A binder for this site on a response regulator has to cover a patch of nonpolar side chains while accommodating the charged and polar groups beside it. Burying the first kind of surface is generally favorable, whereas the second gives up its water at a cost unless it finds new partners.

Target sequence: MEHIVYVVDDDHAVRRSVVGLLESAGLNALDFSSAESFLQHRFEDVPSCVILDMQMPTISGFEVADTLKASGREIPIIYLTGYGTIPMSVKAIKGGAYEFLTKPVASNDLIDSISAALKQAEENALHLREQYSLKQRHLSLTPREQQVLQLAISGLLNKQIAAELGVSEITVKVHRRRVMDKMQARSLADLVRAAERLA

Starting minibinder, 77 residues: SVFPPEPGETKEERLERMEELRKEFIKQLKELKKKIKRVEKKGDNPSELKRLKRLYKKAKRLFEAFDKEYQELKASL

Predicted structure:
Amino acid sequence: MEHIVYVVDDDHAVRRSVVGLLESAGLNALDFSSAESFLQHRFEDVPSCVILDMQMPTISGFEVADTLKASGREIPIIYLTGYGTIPMSVKAIKGGAYEFLTKPVASNDLIDSISAALKQAEENALHLREQYSLKQRHLSLTPREQQVLQLAISGLLNKQIAAELGVSEITVKVHRRRVMDKMQARSLADLVRAAERLA
Amino acid sequence: SVFPPEPGETKEERLERMEELRKEFIKQLKELKKKIKRVEKKGDNPSELKRLKRLYKKAKRLFEAFDKEYQELKASL
Repeated sequence: MEHIVYVVDDDHAVRRSVVGLLESAGLNALDFSSAESFLQHRFEDVPSCVILDMQMPTISGFEVADTLKASGREIPIIYLTGYGTIPMSVKAIKGGAYEFLTKPVASNDLIDSISAALKQAEENALHLREQYSLKQRHLSLTPREQQVLQLAISGLLNKQIAAELGVSEITVKVHRRRVMDKMQARSLADLVRAAERLA
Repeated sequence: SVFPPEPGETKEERLERMEELRKEFIKQLKELKKKIKRVEKKGDNPSELKRLKRLYKKAKRLFEAFDKEYQELKASL
């Protein structure tokens, strides 16, 4: 499965209409009649977005967005709002909406927004995987290796690092090689860039 | 009307509710504009910049329609 579009709306007719449109466009959809059932769903590790009705009676769109963020999920949310509902539009913007669309939604506007949101979700997932991988490589360093990393990216030569740490230059060269290997850095410039991405 | 009155609401009560929403709307437009500036300054995500600018433009159009009704009501009192 290459992607999933989640449809969350307590109106059965709206859900069926949206799901039918998505399937006719070749998009994989899962629908939920409540925010509660959606939040209990076991999410797959694929690009996804949420089409979320702002006017559900029991849970606000903020609560859905906050709960997804707290679980480490960066799922773009497209809010559907009723016509003439300025307060809901403000609330969607405040909640960090990827997009908000006014009901009734033109089919092209919805499909275009979903396609863009799925692309953003793919970019977010790649970024998170890169950050996780980098963090794991940094955590694999011993405390001494972390000290050598910090001094090296500050511009100190092996001799200066050795003096700072009270060890031999040979010991610094060994640690530095291990740091480069563990961080998968081929140059000092690579190491500096990796350290900046961690900060 | 982009902000219809509530049942039984006086003009003065409607203006007060519009004033509170107007303040929040302005705040959210400012926050969105700050985010656009940050993304633009970084320069590494042109698709995100385009999306945020589109969102800001849509939100600003909604605000202008709302603010027009606000100013008209205020002038009538």

All structures and binding effects here came from computation, not experiment. The starting binder faced the target with two helices and its N-terminal loop. Each variant was made from the parent sequence, meaning the best design up to that point, and all edits were in the binder.

## Variant 1: Asn45→Arg

Asn45, in the loop between the binder's helices, had no steady contact with the target. With arginine there, the modelled interface improved, and the edit was carried forward. Arg45 formed a salt bridge with target Glu74, hydrogen-bonded to Asn124 and lay against His127. Its length and positive charge probably let it engage a polar patch that asparagine could hardly reach.

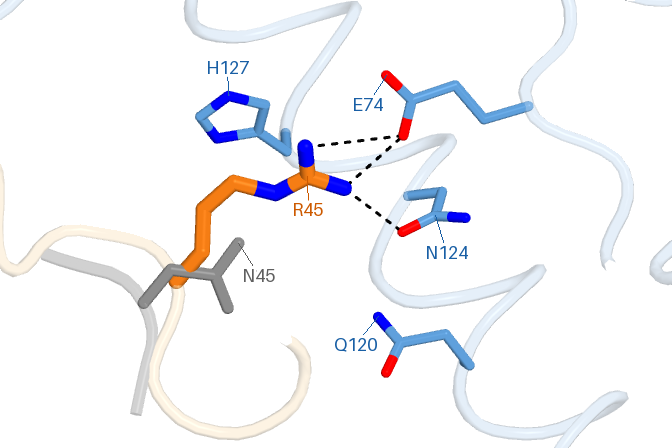
Asn45→Arg near target Glu74, Gln120, Asn124 and His127, with the old binder laid onto the new pose, the old side chain gray, the new one orange and target residues blue. These views use one predicted model apiece and draw its polar contacts as dashes; the text goes by what most predictions agree on, which may be fewer bonds.

## Variant 2: Ser47→Asn/Arg54→Lys/Lys58→Glu

In the binder's second helix, Ser47 had hydrogen-bonded to target Glu123, while Arg54 and Lys58 both formed salt bridges with target Glu99. Lys58 also rested on target Phe100 and hydrogen-bonded to its backbone. This variant ranked far lower than the parent sequence.

Lys54 kept its salt bridge, but Asn47 only grazed the target and Glu58 had no steady partner. New contacts elsewhere, including binder Leu32 against target Ile93, did not compensate. Reversing a charge beside target Glu99 was the likeliest cause, although that edit was never tested alone.

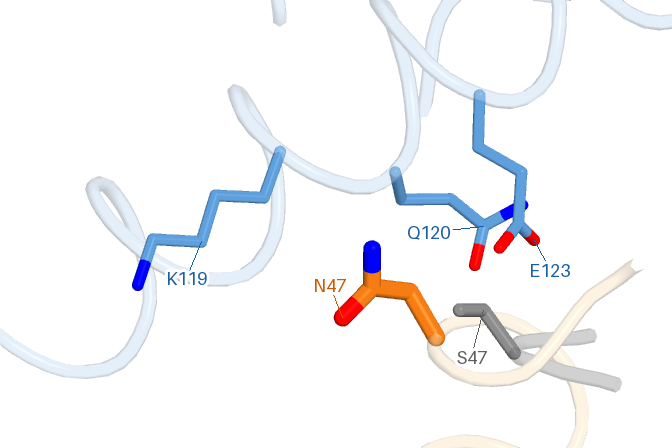
Ser47→Asn beside target Lys119, Gln120 and Glu123.

## Variant 3: Phe3→Arg

Phe3, in the binder's N-terminal loop, had rested against target Pro87. The arginine variant underperformed in silico. Arg3 merely brushed target Gly84, and binder Val2 lost its contact with target Ile86, though binder Ser1 gained a backbone hydrogen bond to that residue. A charged side chain was probably a poor replacement for an aromatic ring on this nonpolar surface.

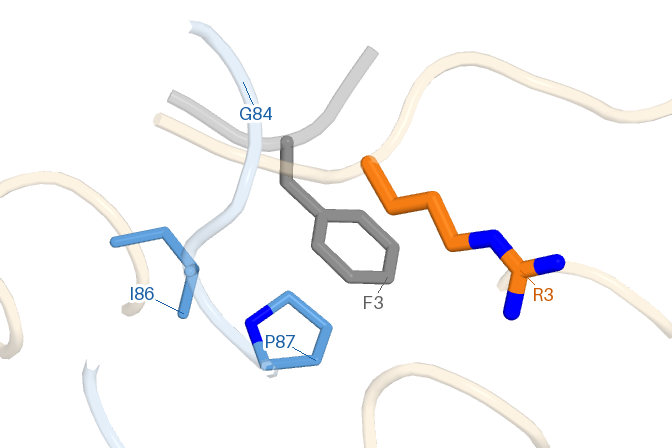
Phe3→Arg with target Gly84, Ile86 and Pro87.

## Variant 4: Thr10→Ser

This edit removed a methyl group from a binder loop residue with no steady target contact. The ranking was essentially unchanged, and the parent sequence stayed. Serine found no partner either, as expected so far from the interface.

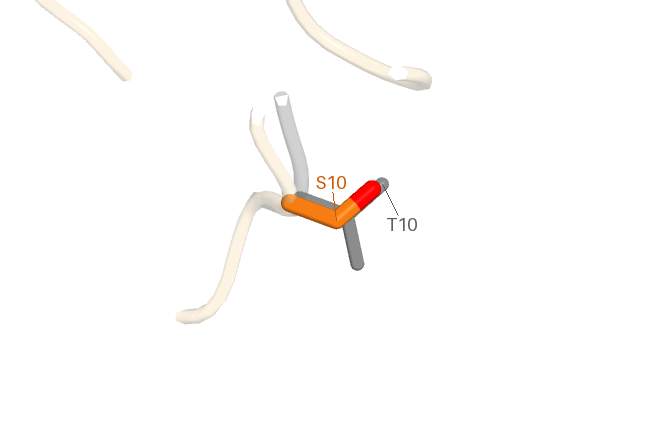
Thr10→Ser, with no target residue close enough to be drawn.

## Variant 5: Leu62→Tyr

Leu62, on the binder's second helix, had sat against target Ile86 and Phe100. The tyrosine variant was predicted to bind more weakly. Tyr62 kept both contacts and added target Ser89, while binder Ala59 and Glu48 gained contacts of their own, so the contacts do not explain the decline. The larger ring may have fitted less comfortably, or its hydroxyl may have been costly to bury.

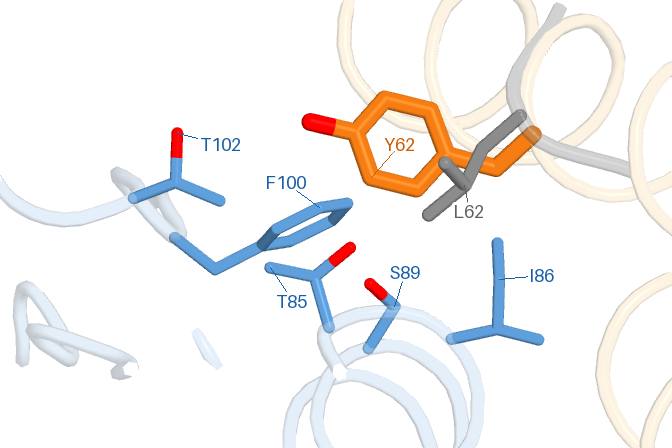
Leu62→Tyr among target Thr85, Ile86, Ser89, Phe100 and Thr102.

## Variant 6: Glu48→Leu

Near the start of the binder's second helix, Glu48 had only skimmed target Gln120. The leucine variant outperformed the parent sequence in silico and replaced it. Leu48 touched Gln120 just as lightly, and the only gain was farther along, between binder Ala59 and target Ile93. Removing a negative charge near target Glu123, or stabilizing the helix, could have helped, but the contacts leave the reason open.

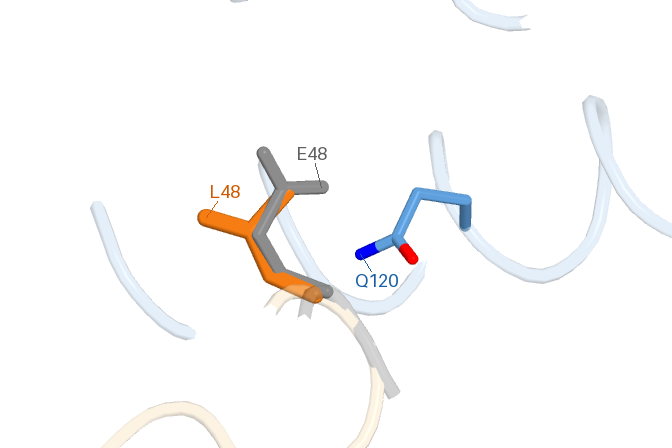
Glu48→Leu next to target Gln120.

## Variant 7: Glu24→Arg/Arg45→Val/Leu55→Asp

Glu24, on the binder's first helix, had touched target Val90 and formed a salt bridge with Lys94. Binder Arg45 had engaged target Glu74, Asn124 and His127, and Leu55, on the second helix, had lain against target Phe100. The modelled interface deteriorated sharply.

The binder could no longer be placed reliably, so no new contacts could be assigned. Each edit was plausibly harmful: Arg24 brought a like charge toward target Lys94, Val45 could not form a salt bridge, and Asp55 put an acid where the target offered Phe100 and Glu99. Their shares could not be separated.

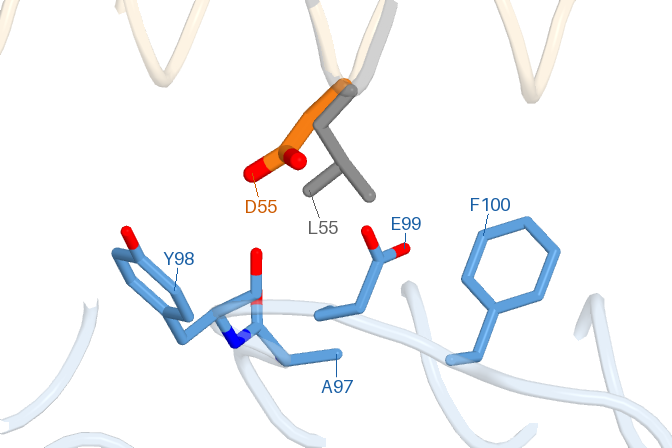
Leu55→Asp near target Ala97, Tyr98, Glu99 and Phe100, with the variant laid onto the earlier design's pose.

## Variant 8: Arg51→Gly

Arg51, in the binder's second helix, had leaned on target Tyr98. Removing its side chain left the ranking about level, and the edit was not kept. Gly51 made only glancing contact with target Tyr98 and Gln120, but binder Pro46 and Ser47 gained contacts around target Gln120 and Glu123. Those gains may have offset the loss.

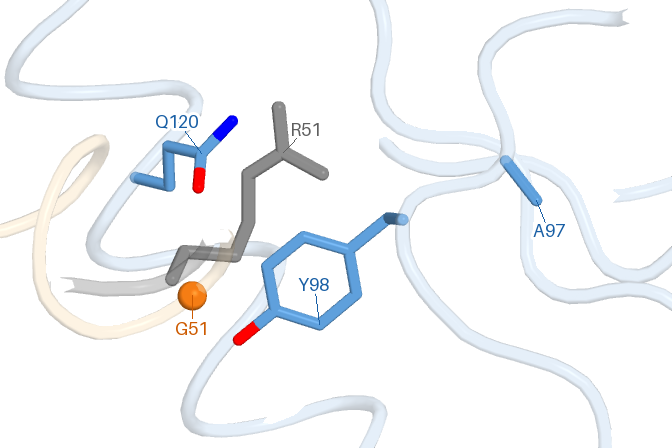
Arg51→Gly with target Ala97, Tyr98 and Gln120.

## Variant 9: Leu55→Met

Binder Leu55 had contacted target Phe100. With methionine, predicted binding was much the same, so leucine stayed. Met55 reached both Glu99 and Phe100 of the target, while binder Glu24 lost its contact with target Val90. Either of these similarly sized nonpolar side chains apparently suited the position.

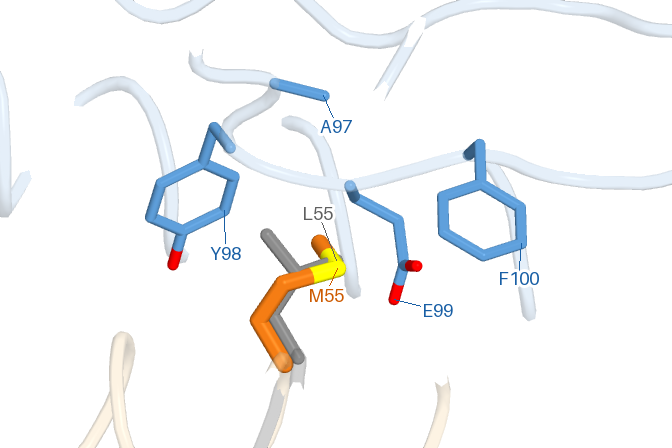
Leu55→Met beside target Ala97, Tyr98, Glu99 and Phe100.

## Variant 10: Leu21→Val/Arg45→Asn/Leu48→Glu

Leu21, on the binder's first helix, had covered target Ile86, Pro87 and Val90. Binder Arg45 had met target Glu74, Asn124 and His127, and binder Leu48 had grazed target Gln120. The combination ranked lower.

Val21 reached only Pro87, Asn45 and Glu48 touched the target faintly, and binder Ala59 lost target Ile93. Two of the edits undid earlier improvements, which could account for the decline without any harm from valine.

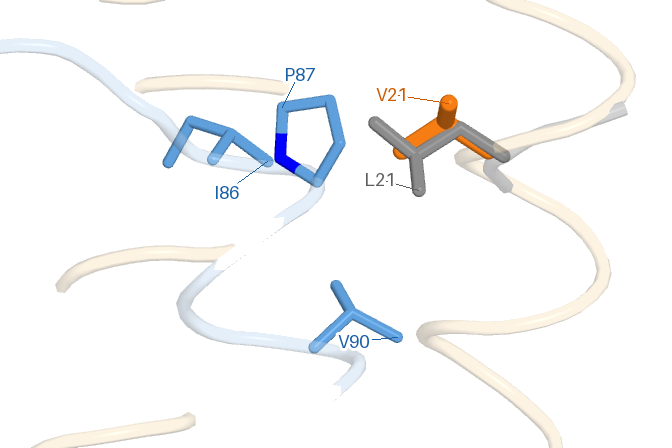
Leu21→Val facing target Ile86, Pro87 and Val90.

## Variant 11: Ser47→Leu

Binder Ser47 had hydrogen-bonded to target Glu123. The leucine variant performed about as well in silico as the parent sequence, which was retained. Leu47 lay across target Lys119, Gln120 and Glu123, with a backbone hydrogen bond to Glu123, and binder Leu48 gained backbone bonds to Gln120 and Glu123. These additions may only have repaid the loss of serine's hydroxyl.

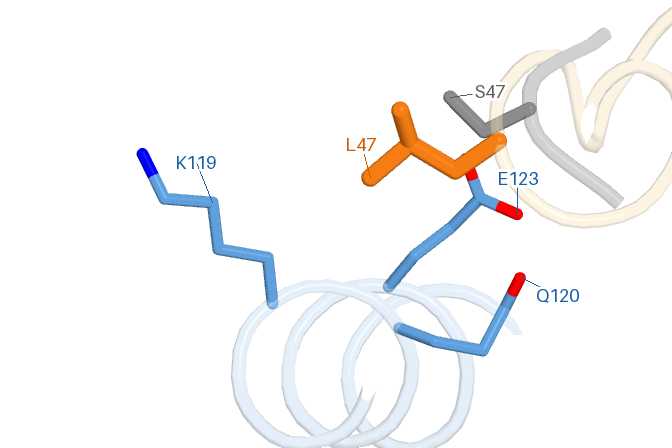
Ser47→Leu against target Lys119, Gln120 and Glu123.

## Variant 12: Leu21→Val/Ser47→Leu/Arg51→Gly

In the parent sequence, Leu21 had covered target Ile86, Pro87 and Val90, Ser47 had bonded to target Glu123, and Arg51 had touched target Tyr98. This variant was predicted to bind more tightly, and all three edits were carried forward.

Leu47 settled on target Lys119, Gln120 and Glu123, with backbone hydrogen bonds to the latter two, and binder Leu48 added one to Glu123. Gly51 scarcely touched target Tyr98, but binder Arg54 gained a hydrogen bond to that residue's backbone. Val21 kept only Pro87, and binder Ala59 lost target Ile93.

Neither Leu47 nor Gly51 had helped alone. Perhaps removing the bulky arginine let the leucine-bearing end of the helix seat better, although a contribution from Val21 could not be excluded.

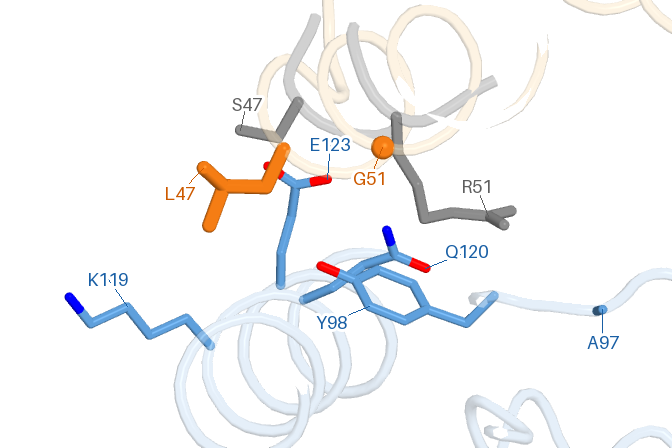
Ser47→Leu/Arg51→Gly with target Ala97, Tyr98, Lys119, Gln120 and Glu123.

## Variant 13: Pro4→Thr/Gln28→Trp/Ala59→Ile

Pro4, in the binder's N-terminal loop, had brushed target Gly84. Gln28, on the first helix, had rested on target Lys94, and Ala59, on the second, had just reached target Ile93. Together the edits made the modelled interface deteriorate.

Trp28 contacted target Ile93 and Lys94, Ile59 contacted target Ile93 and Phe100, and Thr4 had no steady partner. Meanwhile binder Phe3 lost target Pro87, and binder Leu62 lost target Ile86. Extra bulk around Ile93 may have lifted the binder off the neighboring surface, or losing proline may have loosened the loop.

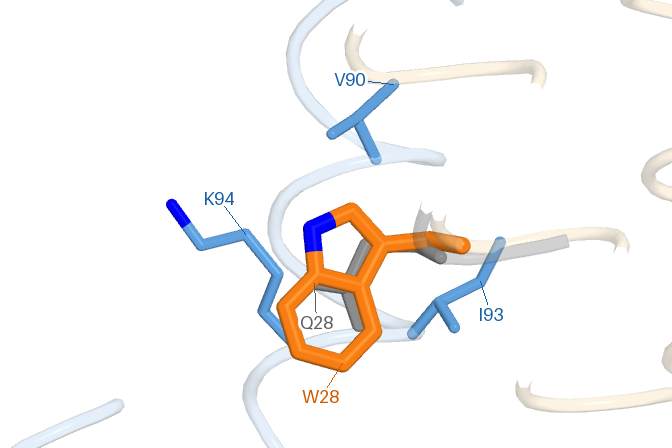
Gln28→Trp near target Val90, Ile93 and Lys94.

## Variant 14: Arg45→Asn

Binder Arg45 had paired with target Glu74, bonded to Asn124 and lain against His127. With asparagine, the design underperformed in silico. Asn45 only skimmed target Gln120, Glu123 and His127. Binder Leu47 and Leu48 also lost their backbone hydrogen bonds to Glu123, although Leu48 gained one to Gln120. Arginine therefore seemed to steady its neighbors as well as make its own contacts.

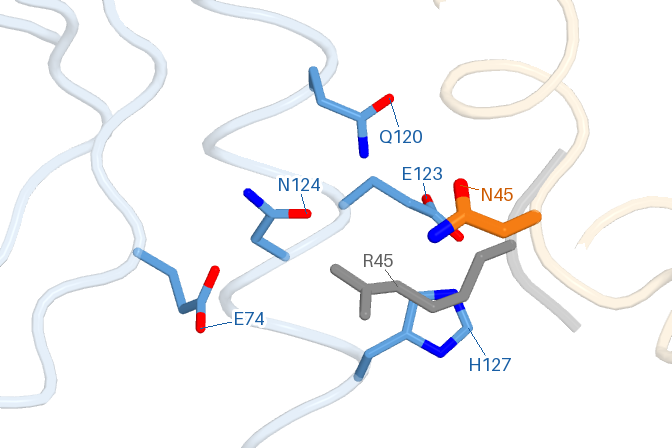
Arg45→Asn with target Glu74, Gln120, Glu123, Asn124 and His127.

## Variant 15: Lys53→Gln

Lys53, on the binder's second helix, had made no lasting contact with the target. The variant ranked about the same and was not adopted. Gln53 was equally unengaged, suggesting that this charge mattered little to the interface.

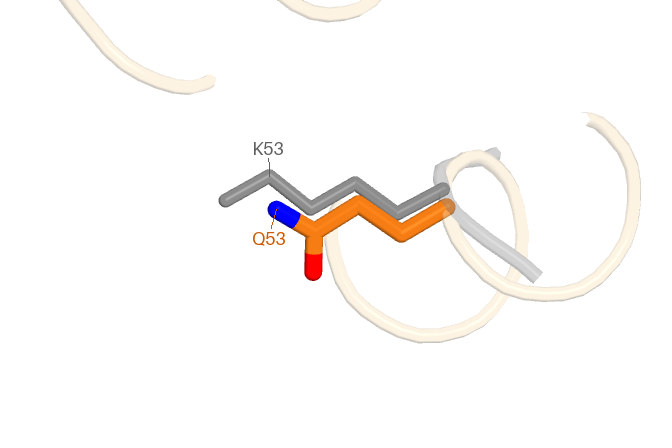
Lys53→Gln, with no target residue near enough to be shown.

## The resulting design

The best design was variant 12, which carried Leu21→Val/Asn45→Arg/Ser47→Leu/Glu48→Leu/Arg51→Gly relative to the start. It ranked far higher than the starting binder, and its interface was predicted with confidence.

Final sequence: SVFPPEPGETKEERLERMEEVRKEFIKQLKELKKKIKRVEKKGDRPLLLKGLKRLYKKAKRLFEAFDKEYQELKASL

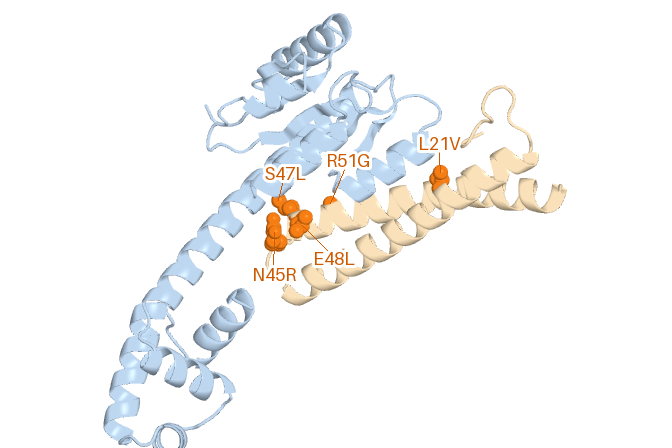
The whole final complex, with the target pale blue, the binder pale orange and the side chains that differ from the start as orange spheres.

## What the predictions favor

The predictions favored nonpolar cover for target Ile86, Pro87, Val90 and Phe100, supplied by binder Val2, Phe3, Val21, Phe25, Leu55, Leu62 and Phe66. Phenylalanine was preferred to arginine at position 3 and leucine to tyrosine at 62, while 55 accepted leucine or methionine.

Around that core, the best model matched charges: binder Glu24 with target Lys94, binder Arg54 and Lys58 with target Glu99, and binder Arg45 with target Glu74. Arg45 had the firmest support, since adding it alone helped and removing it alone hurt. Nearby in the binder, leucine was favored over glutamate at 48, while Leu47 and Gly51 brought a gain only when combined, alongside Val21.

The predictions argued against acids at binder positions 55 and 58, a positive charge at 24, and added bulk at 28 and 59, though each of these warnings rested on combined edits. Extra contacts alone did not reliably mean tighter predicted binding.